# Editing a nanobody against a DUF3010 protein

The target is a DUF3010 domain-containing protein from Gammaproteobacteria.

Target sequence: MKICAVELRSNEAVICLLSKSNGLFDIPECRAQKFIMQDSLNNEEMKKFQQTFQKLLNDYNVDRVVIRTRETRGKFAGSAVGFKLEAALQLIDGVEVDFMTNQEIKERLKRNPLGIEFRATGLRQFQEAAFMTGYAYLSK

Starting nanobody, numbered sequentially along the chain: QVQLVESGGGLVQAGGSLRLSCAASGSISSFNSIGWYRQAPGKQRELVAAIYKDGSISYADSVKGRFTLSRDNAKNTVYLQMNSLKPEDTAVYYCNVFRRGLYWGQGTQVTVSS

Here is the predicted structure of the unmutated complex.
Amino acid sequence: MKICAVELRSNEAVICLLSKSNGLFDIPECRAQKFIMQDSLNNEEMKKFQQTFQKLLNDYNVDRVVIRTRETRGKFAGSAVGFKLEAALQLIDGVEVDFMTNQEIKERLKRNPLGIEFRATGLRQFQEAAFMTGYAYLSK
Amino acid sequence: QVQLVESGGGLVQAGGSLRLSCAASGSISSFNSIGWYRQAPGKQRELVAAIYKDGSISYADSVKGRFTLSRDNAKNTVYLQMNSLKPEDTAVYYCNVFRRGLYWGQGTQVTVSS
Repeated sequence: MKICAVELRSNEAVICLLSKSNGLFDIPECRAQKFIMQDSLNNEEMKKFQQTFQKLLNDYNVDRVVIRTRETRGKFAGSAVGFKLEAALQLIDGVEVDFMTNQEIKERLKRNPLGIEFRATGLRQFQEAAFMTGYAYLSK
Repeated sequence: QVQLVESGGGLVQAGGSLRLSCAASGSISSFNSIGWYRQAPGKQRELVAAIYKDGSISYADSVKGRFTLSRDNAKNTVYLQMNSLKPEDTAVYYCNVFRRGLYWGQGTQVTVSS
């Protein structure tokens, strides 16, 4: 199964592609690391975000998108732009979107620790949350 | 898929030396990381030493100055020279590689007697 793990923060969708086959994790080579929304009030930018993301999913034969959940209210609520991007991803035809809560991620990582330092993956540091979301999702 | 073959473990007296080897099935210069972890009985697996793709090397504080990680790219092999061994270095030592995926060797036992 190949997934695109997503952390939505501020005006960005940070991504990490992951697959698991026969118990082995793989990070497919992918130049795309994040997508930035400059103006979410611009209809064409929102459409382009969705179309660009759909093209990525098609080009890499991604089976699912996995999004780390965010609070809708309170001091630590996710950004409004981030929720607009979340909705755009959910509406992509032909791909399933699943969600992982912080608690679910914690529980799965406790049972299935990564076992190495994140630096060893070669990913950019800003991708760590997206990677851990996808790793947790595929671990059980 | 990466295959890893470890060697060089054994029993040694405190103050002695061992050299661990890990031969990889593939070009080690293309790995994001390659190195050694260890696990003592009842403890979590911990980093010992790793070489990253940028050529930098990281050592656990407990082994700095005593252990030296090196590589031979032509043989696709990394070496862990372990000097001034202490009983607390007793553990199973695992070769570890990250190249798109995570790969572990079978482990080699190092036992340091007082």

Every structure and every effect on binding described here is a computed prediction, not a measurement.

1. The first mutant is N32K/Y52H, with the starting nanobody as the reference. Binder Asn32 in CDR1 rests against target Thr121 and Gly122, while Tyr52 in CDR2 hydrogen-bonds to target Glu117 and lies against Arg119 and Ala120. The mutant ranks lower. It has no reliable placement on the target, so the contacts cannot show which edit is responsible.

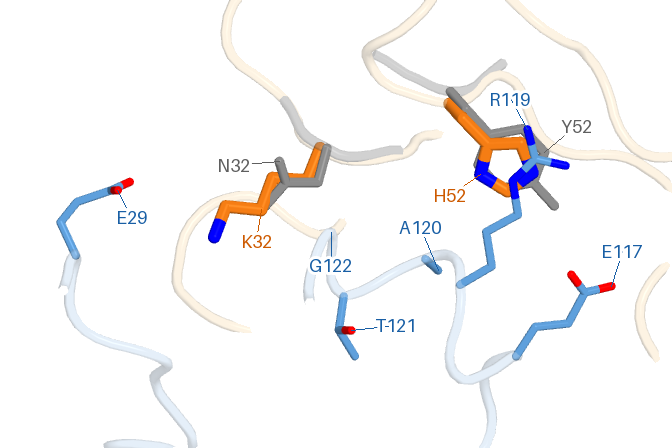
N32K/Y52H near target Glu117, Arg119 and Thr121, with old side chains in gray, new ones in orange and target residues in blue. The close-ups each come from a single predicted structure, whose polar contacts are dashed; only those that persist from model to model count as bonds in the text.

2. In S33N/S56R/N96S, each binder loop receives an edit. Ser33 sits against target Ala120 and hydrogen-bonds to its backbone, Ser56 hydrogen-bonds to target Arg119, and Asn96 grazes target Ile116. The calculation strongly disfavors this mutant. Its binding geometry is uncertain, but asparagine may crowd Ala120, and the new arginine may repel Arg119.

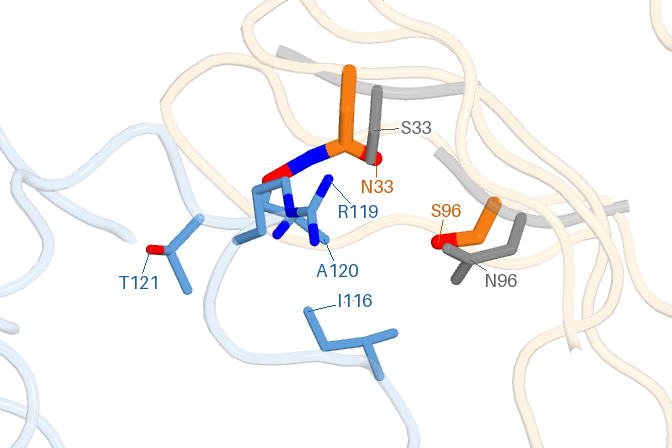
S33N/N96S beside target Ile116, Arg119 and Ala120.

3. D54L/F98N replaces binder Asp54, which forms a salt bridge with target Arg119, and Phe98 in CDR3, which contacts target Ile27, Ile116, Ala120 and Thr121. This mutant scores far below the reference. No dependable complex emerges. Plausible costs are the loss of a charge pair and the arrival of a polar amide on a largely hydrophobic surface.

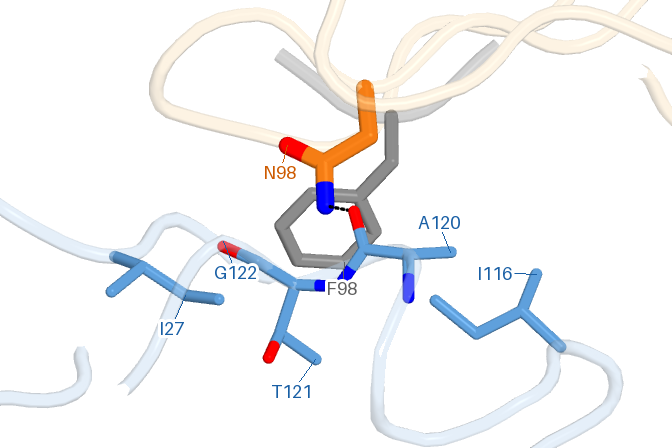
F98N among target Ile27, Ile116, Ala120 and Thr121.

4. The next mutant is S33A/K53R/G101S. Binder Ser33 bonds to the backbone of target Ala120, Lys53 has no lasting partner, and Gly101 brushes target Phe25 and Asp26. The combination is disfavored. Its position on the target is unresolved, although alanine's lack of a hydroxyl for bonding to Ala120 may contribute.

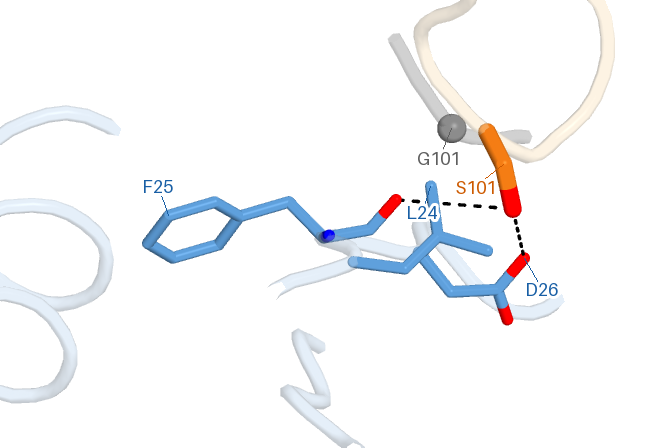
G101S next to target Leu24, Phe25 and Asp26.

5. N32R/Y52F edits binder Asn32, which lies against target Thr121 and Gly122, and Tyr52, which bonds to target Glu117 and contacts Arg119 and Ala120. The mutant ranks higher and becomes the reference. Arg32 lies along target Ile27 and Thr121 and hydrogen-bonds to both backbones, while Phe52 touches all three of the tyrosine's partners without needing a hydroxyl. In CDR3, Leu102 gains a backbone-to-backbone hydrogen bond with target Phe25, and Arg100 loses a bond to target Ile27 but keeps its backbone pairing there. The long arginine may help by bridging two target segments, though its effect is not separated from that of Y52F.

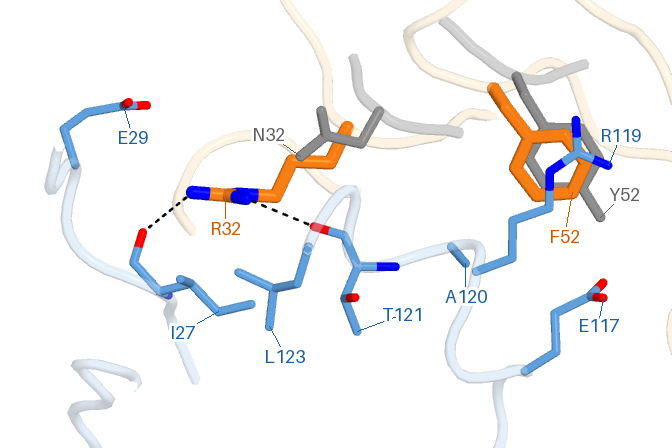
N32R/Y52F with target Ile27, Glu117, Arg119, Ala120 and Thr121.

6. S56T/G101F/Y103I alters binder Ser56, a hydrogen-bond partner of target Arg119; Gly101, in light contact with target Phe25 and Asp26; and Tyr103, which has no consistent contact. It scores below the reference. Thr56 keeps the hydrogen bond, Phe101 lies against target Leu24 and Asp26, and Ile103 just reaches Leu24. Binder Arg32 also gains a salt bridge with target Glu29. These contacts do not explain the decline.

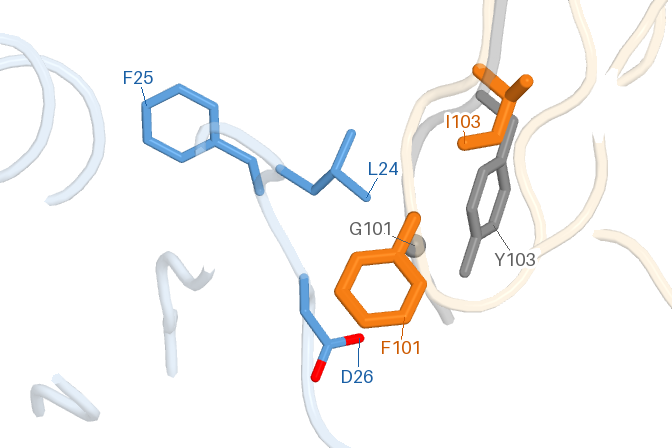
G101F/Y103I beside target Leu24, Phe25 and Asp26.

7. F52D/F98L exchanges two binder rings: Phe52, against target Glu117, Arg119 and Ala120, and Phe98, against target Ile27, Ile116 and Thr121. The mutant ranks much lower and cannot be placed with confidence. Aspartate probably gives up the ring's packing and may be repelled by Glu117. The leucine's share is unknown.

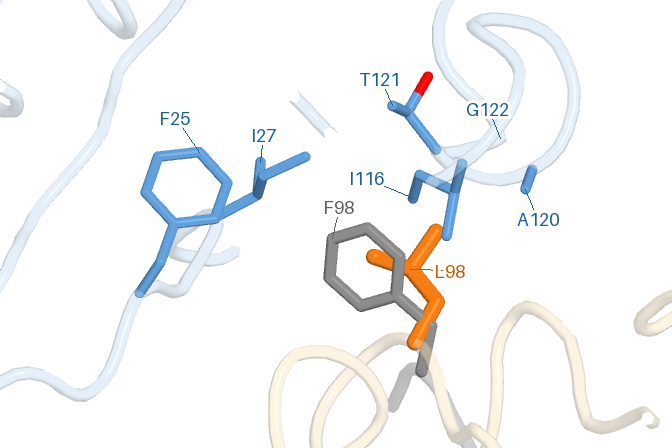
F98L, laid onto the reference pose, near target Ile27, Ile116 and Thr121.

8. S58K/G101F enlarges binder Ser58 in CDR2, which has no steady partner, and Gly101, which skims target Phe25 and Asp26. The calculation disfavors the pair by a wide margin. Lys58 forms a salt bridge with target Glu117 and Phe101 covers target Leu24, Phe25 and Asp26, but binder Leu102 loses its backbone bond to Phe25. In this combination, the disturbed backbone pairing may outweigh the added side-chain contacts.

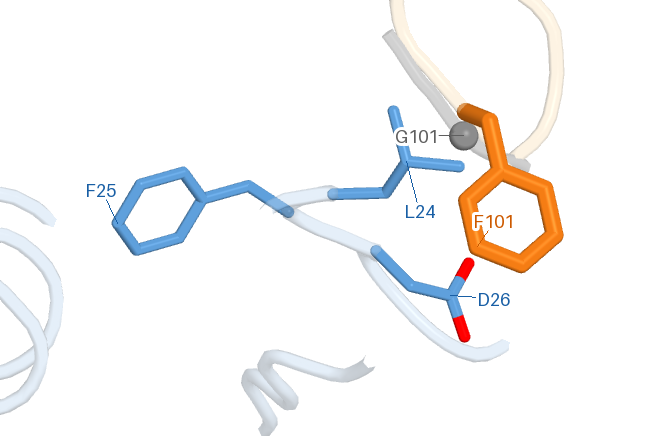
G101F with target Leu24, Phe25 and Asp26.

9. In S56G/N96D, the binder residues replaced are Ser56, hydrogen-bonded to target Arg119, and Asn96, at the edge of target Ile116. This mutant falls far below the reference, with no trustworthy bound structure. Glycine has no side chain to offer Arg119, and aspartate may put a charge too near a hydrophobic surface.

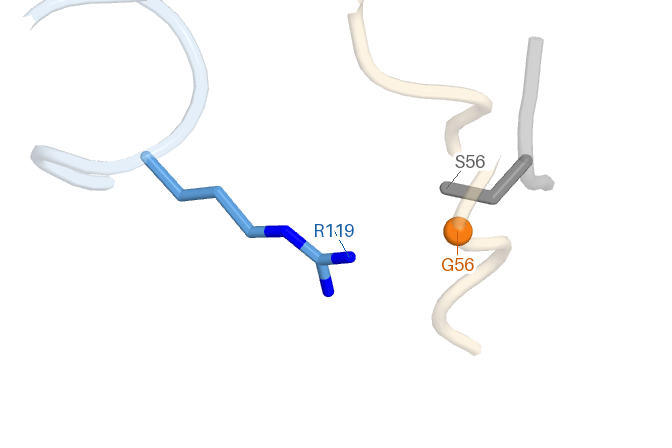
S56G beside target Arg119.

10. R32N/L102F changes binder Arg32, bonded to the backbones of target Ile27 and Thr121, and Leu102, which pairs with the backbone of target Phe25 and touches Ile116. The result ranks far lower. Asn32 still bonds to Thr121 but does not reach Ile27, and binder Ser33 loses its bond to target Ala120. Phe102 contacts target Phe25, Leu114 and Ile116, and framework Tyr37 and Leu47 engage target Glu117. These gains apparently cannot offset the lost CDR1 bonds, although the bulkier Phe102 may itself be a cost.

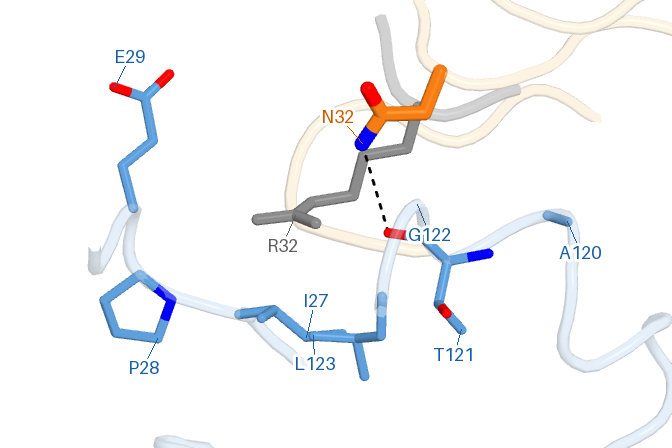
R32N near target Ile27, Glu29 and Thr121.

11. R32P/F52M replaces binder Arg32, spanning target Ile27 and Thr121, and Phe52, lying on target Glu117, Arg119 and Ala120. It is heavily disfavored, and its bound arrangement is unclear. Proline cannot donate arginine's hydrogen bonds and may distort CDR1, while flexible methionine may substitute poorly for a flat ring.

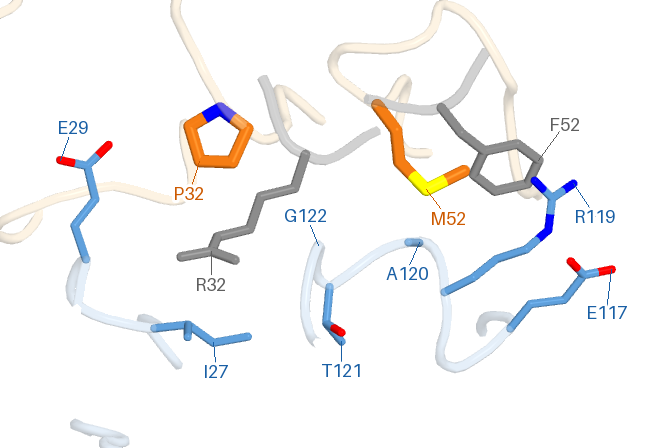
R32P/F52M with target Ile27, Glu117, Arg119 and Thr121.

12. Both edits of F98M/R100D lie in CDR3. Phe98 contacts target Ile27, Ile116 and Thr121. Arg100 forms a salt bridge with target Asp26, pairs with the Ile27 backbone and rests on Pro28, close to the like charge of target Lys2. The mutant scores far below the reference. Met98 retains only Ile27, and Asp100 makes only glancing contact with Asp26 and Ile27. Repulsion from Asp26 and reduced packing are the likely causes.

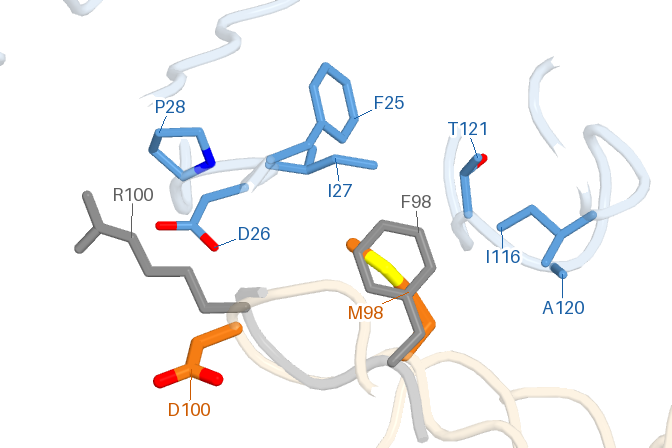
F98M/R100D near target Asp26, Ile27, Pro28 and Ile116.

13. S56T/S58K edits two CDR2 serines: Ser56, bonded to target Arg119, and Ser58, without a regular contact. The calculation favors this mutant, which becomes the reference. Thr56 nestles against Arg119, and Lys58 forms a salt bridge with target Glu117, plausibly improving the charge match. Each edit also occurs in a lower-ranking mutant containing G101F, so the accompanying edits appear to matter.

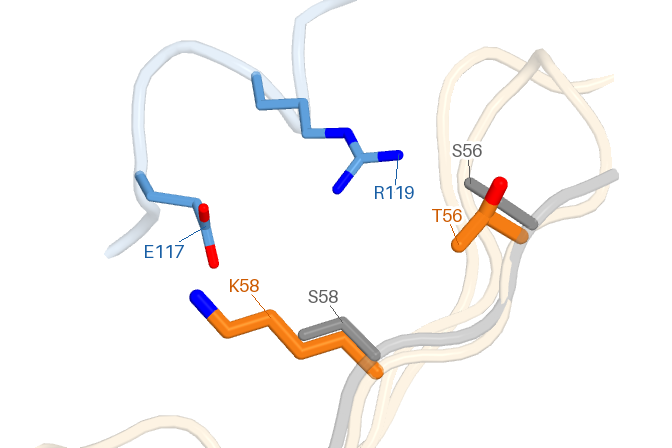
S56T/S58K beside target Glu117 and Arg119.

14. F52D/R100N replaces binder Phe52, against target Glu117, Arg119 and Ala120, and Arg100, which engages target Asp26, Ile27 and Pro28 near Lys2. It ranks well below the reference, a large drop, and yields no reliable complex. Aspartate lacks the ring's packing surface and neutral asparagine cannot form the Asp26 salt bridge, so both CDR2 and CDR3 probably lose their hold.

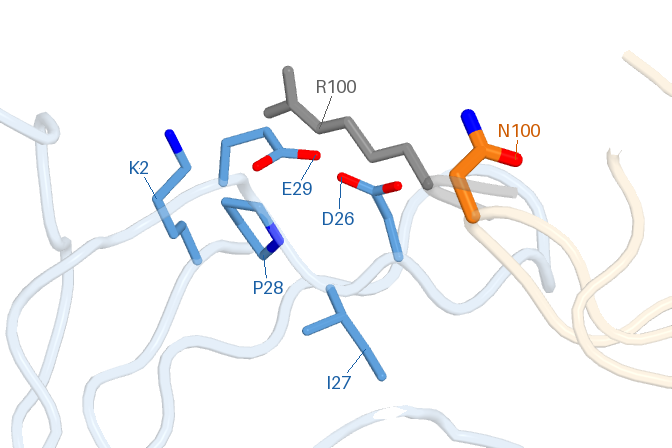
R100N near target Lys2, Asp26, Ile27 and Pro28.

15. K58N/F98M alters binder Lys58, the salt-bridge partner of target Glu117, and Phe98, in contact with target Ile27, Ile116 and Thr121. The mutant scores lower. Asn58 finds no stable partner, and Met98 again touches only Ile27. Either loss could account for the result.

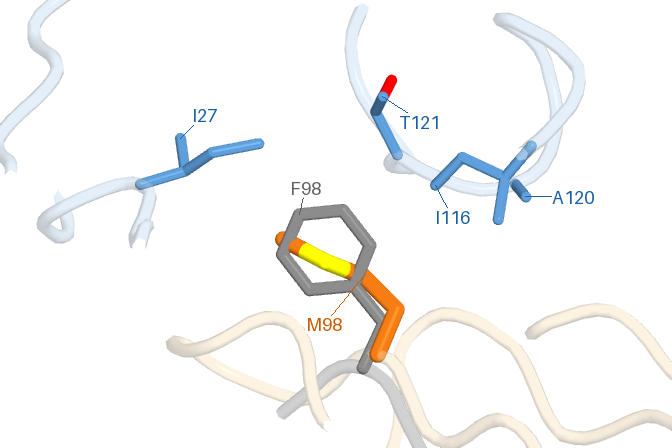
F98M among target Ile27, Ile116 and Thr121.

16. F98V/R99D/G101F changes three CDR3 residues. Phe98 touches target Ile27, Ile116 and Thr121, Arg99 has no persistent contact, and Gly101 grazes target Phe25 and Asp26. The mutant scores above the reference and replaces it. Val98 sits against target Ala120, Phe101 covers target Leu24 and Asp26, and Asp99 has no steady partner. Binder Leu102 now reaches target Ile27 and keeps its bond to Phe25. Target Glu117 loses contact with binder Phe52 but gains packing from framework Leu47 and a hydrogen bond to its backbone from Tyr37. The smaller valine may let the binder settle so that Phe101 fits, but the charge reversal at 99 could also contribute.

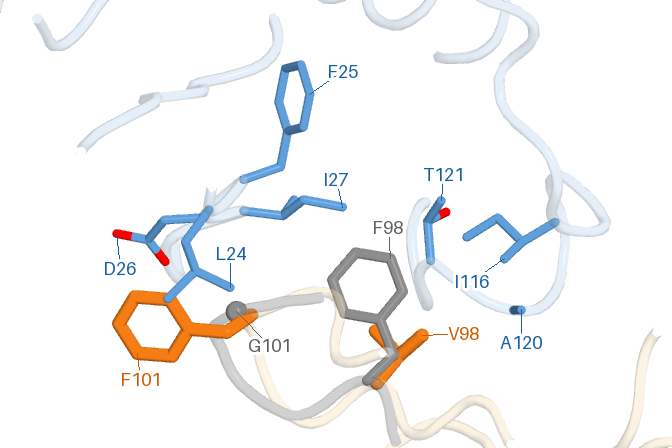
F98V/G101F with target Leu24, Asp26, Ile27, Ile116 and Ala120.

The best design is mutant 16, which carries N32R/Y52F/S56T/S58K/F98V/R99D/G101F. It ranks far above the starting nanobody, and its interface is predicted with confidence.

Final sequence: QVQLVESGGGLVQAGGSLRLSCAASGSISSFRSIGWYRQAPGKQRELVAAIFKDGTIKYADSVKGRFTLSRDNAKNTVYLQMNSLKPEDTAVYYCNVVDRFLYWGQGTQVTVSS

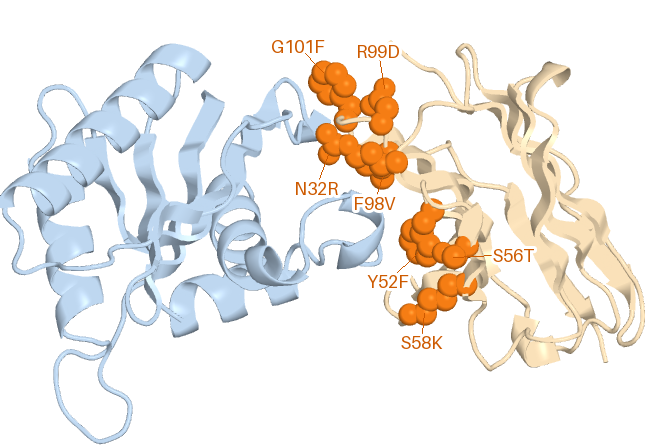
The whole final complex, with the target in pale blue, the binder in pale orange and side chains that differ from the start as orange spheres.

The predictions favor a binder that holds two target segments together, Leu24 to Glu29 and Gly115 to Thr121. Because every mutant combines edits, the preferences at single positions are inferences. An arginine at binder position 32 links the backbones of both segments and pairs with target Glu29. Along the first segment, binder Arg100 supplies a positive charge for target Asp26, and it and Leu102 pair with the target backbone. Binder Leu102, Tyr37 and Trp104 give target Ile116 a hydrophobic cover.

Along the second segment, the favored binder has a small hydroxyl side chain at 33 for target Ala120 and a phenyl ring at 52 for Arg119 and Ala120. It offers Arg119 an acid at 54 and serine or threonine at 56, and offers Glu117 a lysine at 58. Valine at 98 and phenylalanine at 101 are favored together with Asp99, whereas the other combinations containing Phe101 rank lower.

The calculation disfavors mutants with aspartate at binder position 52, 96 or 100, arginine or glycine at 56, or asparagine, leucine or methionine at 98. It also argues against added bulk that comes with the loss of the hydrogen bonds to the backbone of target Phe25 or Ala120.